Biochemist: How does an antibody grip a largely helical surface where greasy side chains lie between acidic and basic ones? The target is subunit F of a V/A-type H+-transporting ATPase from Desulfurobacteriaceae.

Target sequence: MKVIFIGNEKECAGFRLGGVETVTVNSEKEFREKVEELILDENTGILIIPDRFYTTFLPFSETLRKRERPVVVFVPSFNGIHLKRDLKEFLYGILGIG

Starting Fv, with heavy (HC) and light (LC) chains each numbered sequentially: VH: QVQLVQSGAELKKPGSSVKVSCKASGYTFTSRYMNWVKQAPGQGLEWIGRILPKSGNTHYNQDFKDKATLTVDKSTNTAYMELSSLRSEDTAVYYCARSSILSFRDWGQGTLVTVSS VL: DIQMTQSPSTLSASVGDRVTITCKASENSGDPVSWYQQKPGKAPKLLIYGNSFLDTGVPSRFSGSGSGTDFTLTISSLQPDDFATYYCGQNTDILSTFGQGTKVEVK

Modelled complex:
């Protein structure tokens, strides 16, 4: 089972530094198409989404409520500056690493 | 953009079989279920089944499990539905449709299959 | 898992009317409903997904509501382009089901 982040390239670069697999999207339309592919992929265990996509994600939330996976986690949208430190602490809190 | 282009109309005799194709473009063919839907003349939509091209995994409406067989050719991005032992009640327009978890957004143009003696 | 029952089967209406179509699931699966419009000779067109979300380009006079087993499509002020047949549909992990359709025709 994979932990995957979906967001813009600045955010993805930060998550890759934290060892998280990433998918880069450049628009809300691209997010909508790509996020569904990740939900349907049996290997997606945890899906990390910037909070700016919360409203766009709402249509999927009812269906996912009854599923064991993926576990969806919303994070603050970042500009990439200090993301490495914040991500490491976030992953320790959410994923129980360490 | 997503496009689903189906094979042309078919005229068949009872007892024969037919294979309808649906060529997909504009998305990653292996990542989404392809569905088939029947619409008999003057009737509503009836879901037949779906196939995930990546794995070949299928789900069928119980009413069609002995009638329809779904396959894919990943090298040509084409889905197929074969209908066996054709009868007059199999006369219909058949659609392919790409599903999401939520809906069927992308549909082929439909293929008329006519079964007559 | 589920039968979807639409009502009415046929609806006569005039331009400007408020039109309401209902769809009832035989059991509550927790899955959302979608709504489709179909005109003669054409493939169905998605209008509403996730019970209430409009697909891109669908006019705002269309709205969807409902949860559990009872779902509604509403056209707030019917336009000439809206005379068509409407279907509800529901997708589960393993099955998809359509309602039998509602034909909206000129009064």
């Amino acid at each position: 089972m994979k932990v995957i982040f979906i967001g813009n390239e600045k955010e993805c670069a930060g998550f890759r530094l934290g060892g998280v697999e990433t998918v880069t999207v450049n628009s809300e339309k691209e997010f909508r198409e790509k996020v569904e592919e990740l939900i349907l992929d049996e290997n997606t265990g945890i899906l990390i989404i910037p909070d700016r996509f919360y409203t766009t994600f709402l249509p999927f939330s009812e269906t996912l409520r009854k599923r064991e996976r993926p576990v969806v986690v919303f994070v603050p949208s970042f500009n990439g500056i200090h993301l490495k430190r914040d991500l490491k602490e976030f992953l320790y809190g959410i994923l129980g690493i360490g | 953009q997503v496009q689903l282009v189906q094979s042309g109309a078919e005229l068949k005799k009872p007892g024969s079989s037919v294979k309808v194709s649906c060529k997909a473009s504009g998305y990653t063919f292996t990542s989404r279920y392809m569905n088939w839907v029947k619409q008999a003349p003057g009737q509503g939509l009836e879901w037949i089944g779906r196939i995930l091209p990546k794995s070949g995994n299928t789900h069928y409406n119980q009413d069609f499990k002995d009638k329809a067989t779904l396959t894919v050719d990943k090298s040509t991005n084409t889905a197929y539905m074969e209908l066996s032992s054709l009868r007059s009640e199999d006369t219909a327009v058949y659609y392919c449709a790409r599903s999401s978890i939520l809906s069927f957004r992308d549909w082929g143009q439909g293929t008329l299959v006519t079964v007559s003696s | 898992d589920i039968q979807m029952t639409q009502s009415p089967s046929t609806l006569s209406a005039s331009v400007g009317d408020r039109v309401t179509i209902t769809c009832k699931a035989s059991e509550n699966s927790g899955d959302p409903v979608s709504w489709y419009q179909q005109k003669p000779g054409k493939a169905p067109k998605l209008l509403i997904y996730g019970n209430s979300f409009l697909d891109t380009g669908v006019p705002s006079r269309f709205s969807g509501s409902g949860s559990g087993t009872d779902f509604t499509l509403t056209i707030s002020s019917l336009q000439p382009d809206d005379f068509a047949t409407y279907y509800c549909g529901q997708n589960t992990d393993i099955l998809s089901t359509f309602g039998q359709g509602t034909k909206v025709e000129v009064k």

Structural biologist: It has to cover the target's Ile39, Leu40, Pro59 and Phe60 while accommodating charges such as Glu33, Glu36, Lys66 and Arg67. All structures and outcomes here are computational predictions, plausible guesses rather than measured results. Each trial is compared with the reference, the best design so far.

Biochemist: The first trial combines HC Arg32 to Val, Arg98 to Tyr and Leu102 to Tyr. What do the original residues touch?

Structural biologist: Both arginines form salt bridges with target Glu33, HC Arg32 also pairs with Glu36, and Leu102 rests on Pro59 and Phe60. The combination is expected to hurt badly, leaving no reliable placement for the antibody. Lost charge pairing may contribute, but the mutations can't be separated.

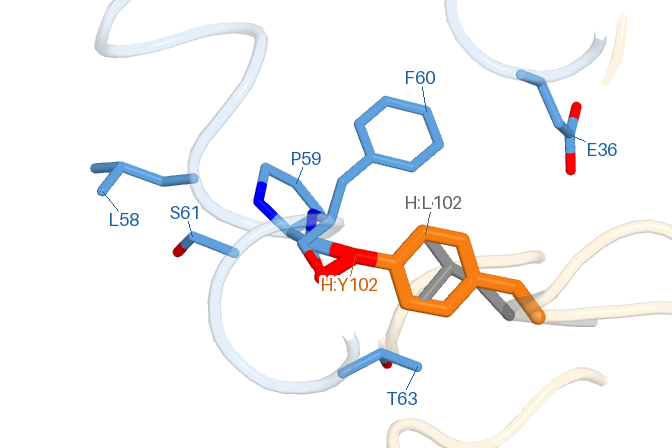
HC Leu102 to Tyr near target Pro59 and Phe60, with old side chains gray, new ones orange and target residues blue. Here and below, any dashes link polar atoms that lie close in one sampled model; a bond that most other predictions lack is treated as absent in the text.

Biochemist: What about HC Ile101 to Thr, HC Leu102 to Ala and LC Asp31 to Thr?

Structural biologist: Ile101 contacts target Glu36, Ile39, Leu40 and Thr63, Leu102 covers Pro59 and Phe60, and Asp31 pairs with Lys66. This is computed to be very unfavorable, with no dependable complex. Giving up hydrophobic surface and a salt bridge together probably costs too much.

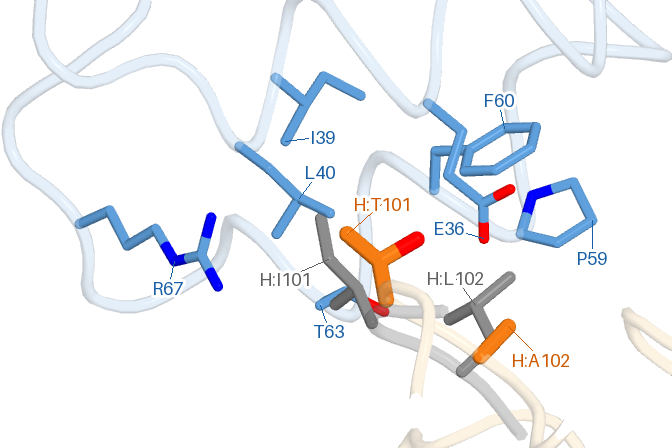
HC Ile101 to Thr and Leu102 to Ala near target Ile39, Leu40, Pro59 and Phe60.

Biochemist: And HC Leu52 to Tyr, in CDR-H2?

Structural biologist: The leucine has no consistent partner. With tyrosine the modelled interaction gets stronger, and this becomes the reference. The ring lies against target Leu40, which the shorter leucine presumably struggles to reach. HC Tyr33 joins it there, HC Lys54 pairs with Asp41, and HC Ile101 reaches Phe60, although LC Asp93 loses its salt bridge to Arg67.

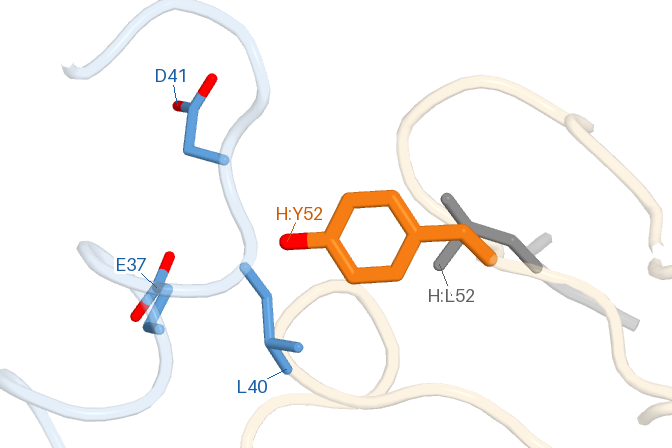
HC Leu52 to Tyr with target Glu37, Leu40 and Asp41.

Biochemist: How does HC Ser100 to Ile fare, in CDR-H3?

Structural biologist: The serine sits against target Glu36 and hydrogen-bonds to it. Isoleucine is expected to reduce affinity. It still touches Glu36 but has no hydroxyl to offer the carboxylate, a likely cause. Despite new contacts elsewhere, the HC Lys54 bridge to Asp41 also disappears.

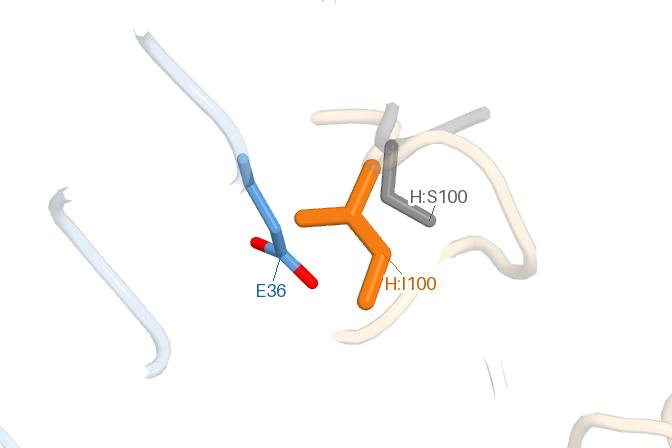
HC Ser100 to Ile beside target Glu36.

Biochemist: Next door, HC Ile101 to Val?

Structural biologist: Isoleucine touches target Ile39, Leu40, Phe60 and Thr63, and its backbone hydrogen-bonds to Glu36. Predicted affinity is about the same, so the reference stands. Valine loses the hydrogen bond but keeps those other neighbors, suggesting that a slightly smaller hydrophobe suffices.

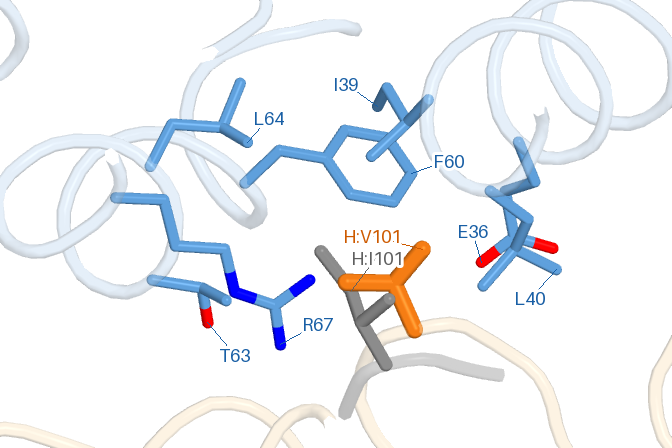
HC Ile101 to Val among target Ile39, Leu40, Phe60 and Thr63.

Biochemist: Suppose HC Ser100 to Ile comes with LC Phe53 to Leu and LC Leu95 to Tyr.

Structural biologist: Ser100 bonds to target Glu36, Phe53 leans on Pro59, and Leu95 makes no lasting contact. The set is expected to hurt greatly, and the model can't settle on a complex. Ile100 is already unfavorable alone, but the LC mutations' share is unknown.

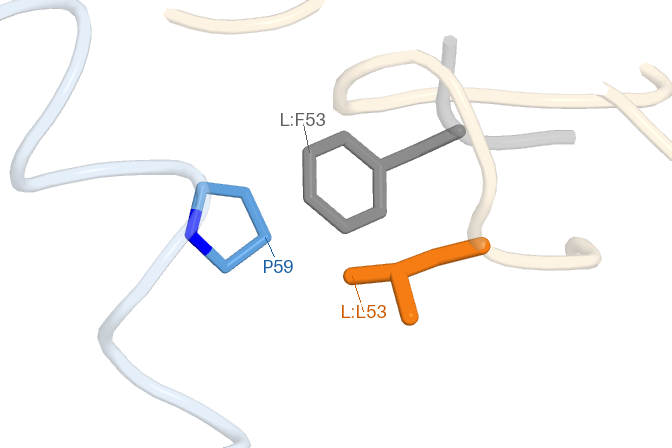
LC Phe53 to Leu beside target Pro59.

Biochemist: What about LC Phe53 to Ile alone?

Structural biologist: That replaces the ring against target Pro59. It is computed to be roughly neutral and isn't kept. Isoleucine still touches the proline, though LC Tyr49 no longer does, so an aromatic ring seems optional at 53.

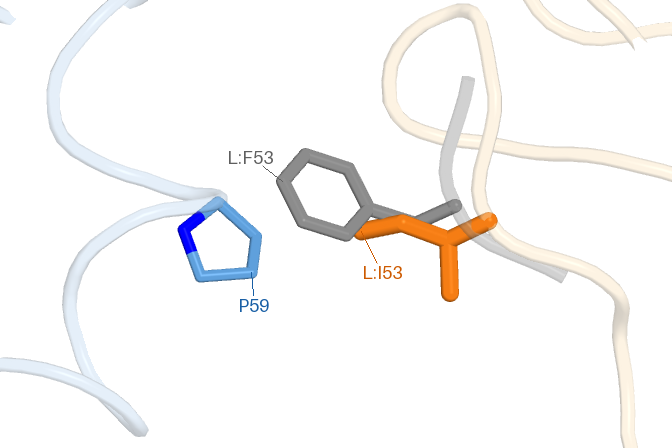
LC Phe53 to Ile beside target Pro59.

Biochemist: And HC Leu102 to Tyr by itself?

Structural biologist: Leucine spans target Pro59 and Phe60. The modelled interaction gets weaker. Tyrosine hydrogen-bonds to the Pro59 backbone and touches Pro59 and Thr63, but leaves Phe60, while HC Tyr33 and Tyr52 come off Leu40. The bulkier ring may shift the antibody, costing more than a hydrogen bond repays.

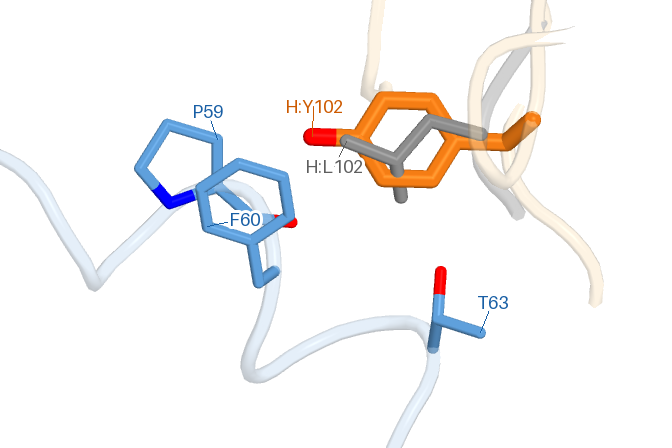
HC Leu102 to Tyr with target Pro59, Phe60 and Thr63.

Biochemist: Over in CDR-L1, what does LC Ser29 to Asp do?

Structural biologist: In the reference, serine only grazes target Lys66. Expected affinity hardly moves, and serine stays. Aspartate makes a backbone-mediated hydrogen bond with Lys66 but no salt bridge, which may be why its charge brings no benefit.

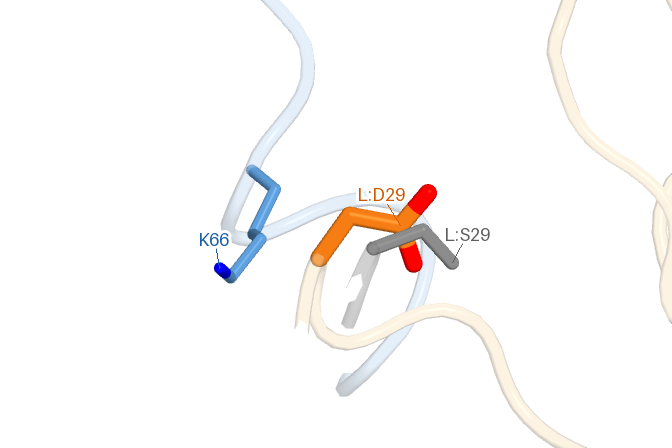
LC Ser29 to Asp near target Lys66.

Biochemist: Now take HC Arg32 to Lys, LC Ser29 to Tyr and LC Thr92 to Glu.

Structural biologist: HC Arg32 bonds to the backbone of target Glu33 and pairs with Glu36, while Ser29 and Thr92 just brush Lys66 and Arg67, respectively. Together these are computed to be highly unfavorable, with no trustworthy binding arrangement. Lysine preserves the charge, and the contacts don't identify a cause.

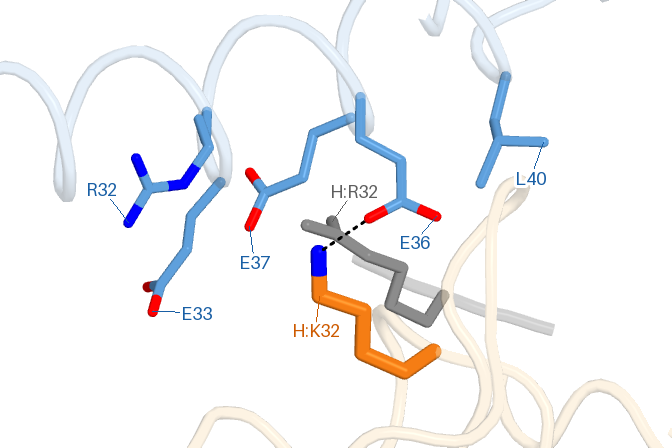
HC Arg32 to Lys near target Glu33, Glu36 and Glu37.

Biochemist: What happens in the framework, with LC Tyr49 to Gly?

Structural biologist: The tyrosine lies against target Pro59. Removing it is expected to hurt. Glycine makes no stable contact, probably leaving that edge of the hydrophobic patch uncovered.

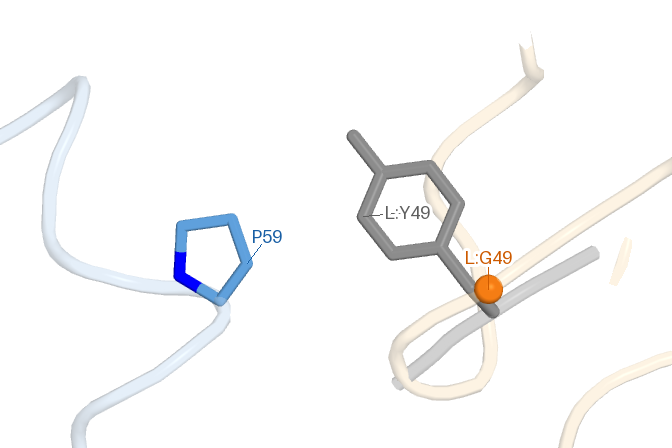
LC Tyr49 to Gly near target Pro59.

Biochemist: How about HC Ser31 to Thr, Arg32 to Phe and Ile101 to Leu?

Structural biologist: Ser31 touches target Glu37, HC Arg32 bonds with Glu33 and Glu36, and Ile101 sits among Ile39, Leu40, Phe60 and Thr63. The mutations are expected to enhance affinity greatly, giving a new reference. Thr31 hydrogen-bonds to Glu37, and Phe32 lies along Glu33, Glu36 and Glu37, plausibly against their methylene groups. Leu101 trades Phe60 and the backbone hydrogen bond for Leu64 and Arg67. HC Arg105 now pairs with Glu36, perhaps replacing the lost arginine, despite touching the target's like-charged Arg32. No single mutation can take the credit.

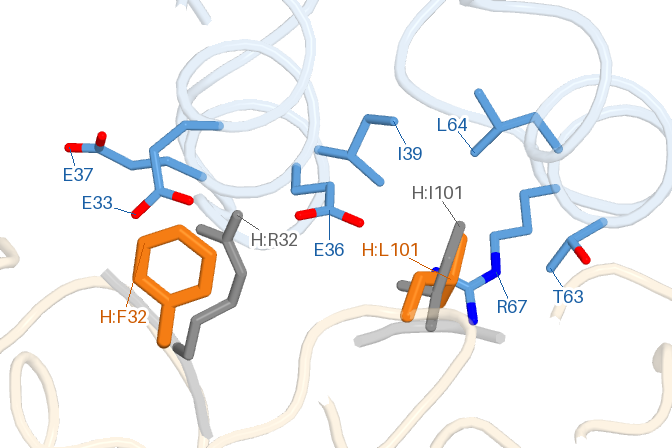
HC Ile101 to Leu and Arg32 to Phe with target Glu33, Glu36, Glu37, Ile39 and Leu64.

Biochemist: From there, HC Ser99 to Tyr, HC Ser100 to Tyr and LC Asp55 to Gln?

Structural biologist: Ser99 skims target Leu40, Ser100 bonds to Glu36, and Asp55 pairs with target Arg32. The modelled interaction weakens, and the antibody binds in a different position. Tyr99 meets target Leu17 and Gly18, Tyr100 grazes the region around Met1 and Gly19, and Gln55 has no regular partner. The rings may not fit the original site, though the lost salt bridge could matter too.

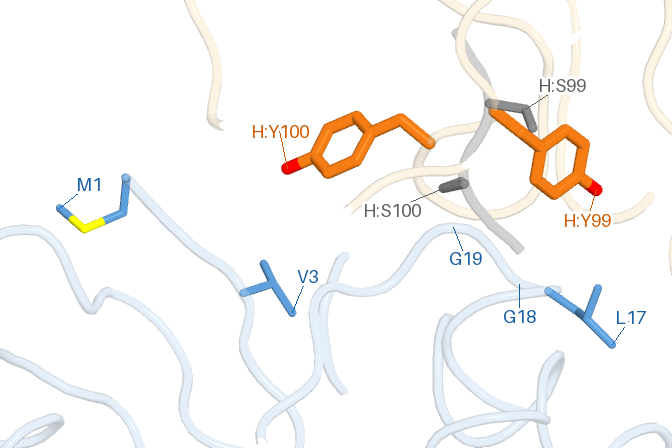
HC Ser99 to Tyr and Ser100 to Tyr, with the binders superposed, near target Met1, Leu17, Gly18 and Gly19.

Biochemist: What if the charge is reversed, with HC Arg105 to Asp?

Structural biologist: The arginine lies against target Arg32 and pairs with Glu36. Reversal is expected to reduce affinity sharply. Aspartate ends up near Glu36 without pairing with Arg32, so attraction apparently turns into repulsion.

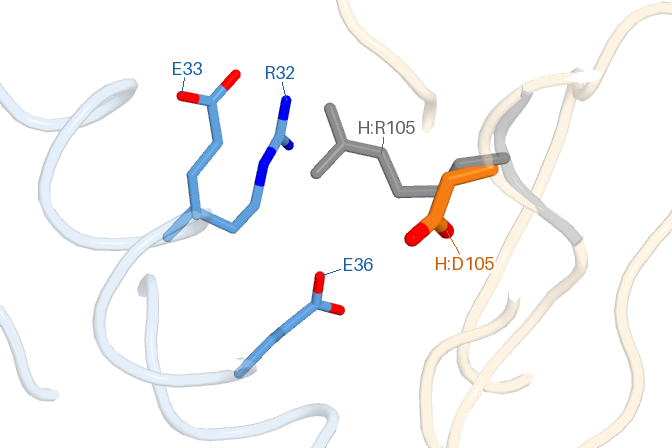
HC Arg105 to Asp with target Arg32, Glu33 and Glu36.

Biochemist: And HC Leu102 to Gly?

Structural biologist: Leucine still covers target Pro59 and Phe60. Glycine is computed to be strongly unfavorable, and no credible complex emerges. It removes the hydrophobic side chain and may loosen the loop. Since tyrosine also loses ground, both size and shape seem to matter.

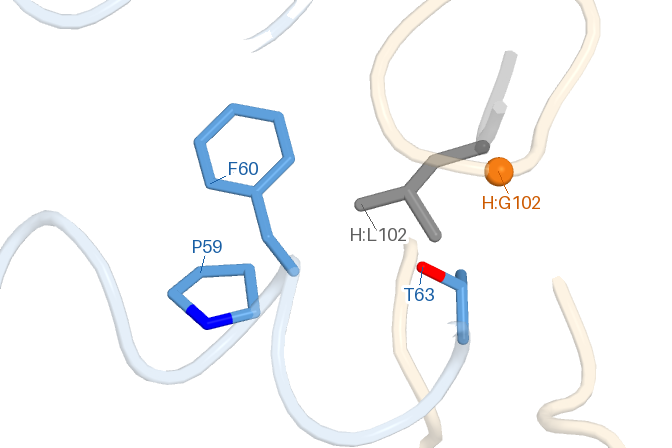
HC Leu102 to Gly near target Pro59, Phe60 and Thr63.

Biochemist: What about HC Tyr52 to Asp?

Structural biologist: The ring rests on target Leu40. Here the modelled interaction gets much weaker. Aspartate finds no lasting partner, and HC Thr31 loses its hydrogen bond to Glu37. A short acid likely suits neither the leucine nor nearby Asp41.

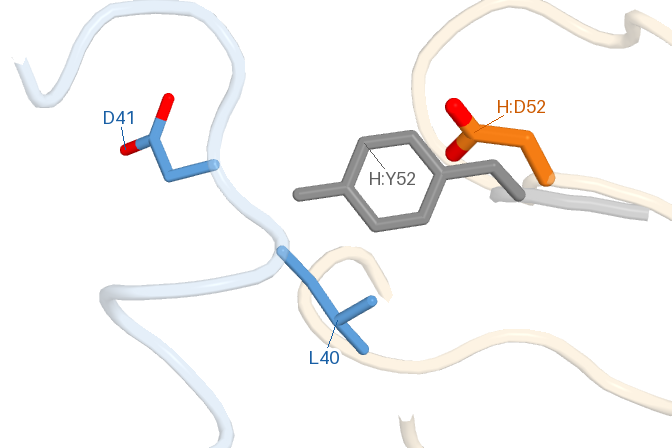
HC Tyr52 to Asp near target Leu40 and Asp41.

Biochemist: And HC Tyr33 to Phe, HC Ser100 to His and LC Asp93 to Ser?

Structural biologist: Tyr33 touches target Leu40, Ser100 bonds to Glu36, and Asp93, in this reference, pairs with Arg67 again. The trio is expected to hurt severely, leaving the antibody's position uncertain. Crowding at 100 would fit the other trials there, but the lost hydroxyl at 33 or the lost salt bridge could also contribute.

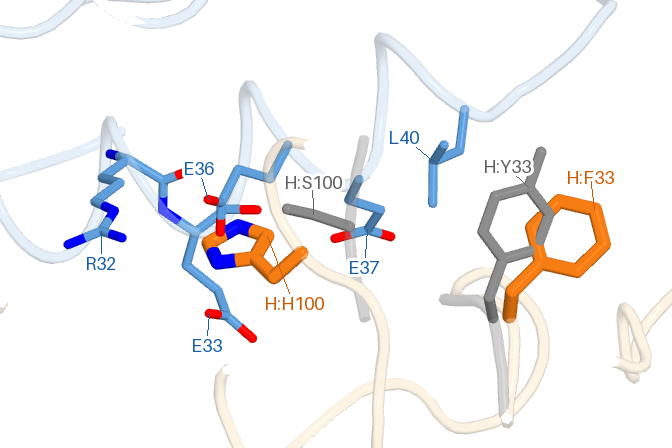
HC Ser100 to His and Tyr33 to Phe, overlaid on the reference, near target Glu33, Glu36, Glu37 and Leu40.

Biochemist: Which design is best overall?

Structural biologist: The one carrying HC Ser31 to Thr, Arg32 to Phe, Leu52 to Tyr and Ile101 to Leu. Its predicted binding is far better than the starting design's, with moderate confidence in the interface.

Its sequence: VH: QVQLVQSGAELKKPGSSVKVSCKASGYTFTTFYMNWVKQAPGQGLEWIGRIYPKSGNTHYNQDFKDKATLTVDKSTNTAYMELSSLRSEDTAVYYCARSSLLSFRDWGQGTLVTVSS VL: DIQMTQSPSTLSASVGDRVTITCKASENSGDPVSWYQQKPGKAPKLLIYGNSFLDTGVPSRFSGSGSGTDFTLTISSLQPDDFATYYCGQNTDILSTFGQGTKVEVK

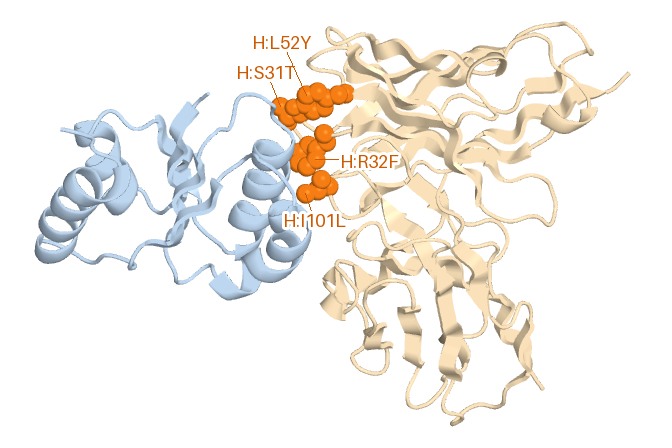
The whole final complex, with the target pale blue, the binder pale orange and side chains that differ from the start as orange spheres.

Biochemist: So what does this target want?

Structural biologist: The predictions favor hydrophobic cover with well-placed polar partners around it. That means an aliphatic residue at HC 101 against target Ile39 and Leu40, leucine at HC 102 over Pro59 and Phe60, and tyrosine at HC 52 against Leu40. Near Pro59 they favor keeping LC Tyr49, while LC 53 accepts phenylalanine or isoleucine. Target Glu36 is best served by small, hydrogen-bonding HC Ser100 and positive HC Arg105. HC Thr31 and Phe32 suit the acidic helix, though their support comes only in combination with Leu101. The best model also pairs HC Arg98 and Lys54 with target Glu33 and Asp41, and LC Asp31, Asp55 and Asp93 with target Lys66, Arg32 and Arg67, though none of these is tested alone. The predictions argue against acids at HC 52 or 105, bulk at HC 100, tyrosine at HC 102, and glycine at HC 102 or LC 49.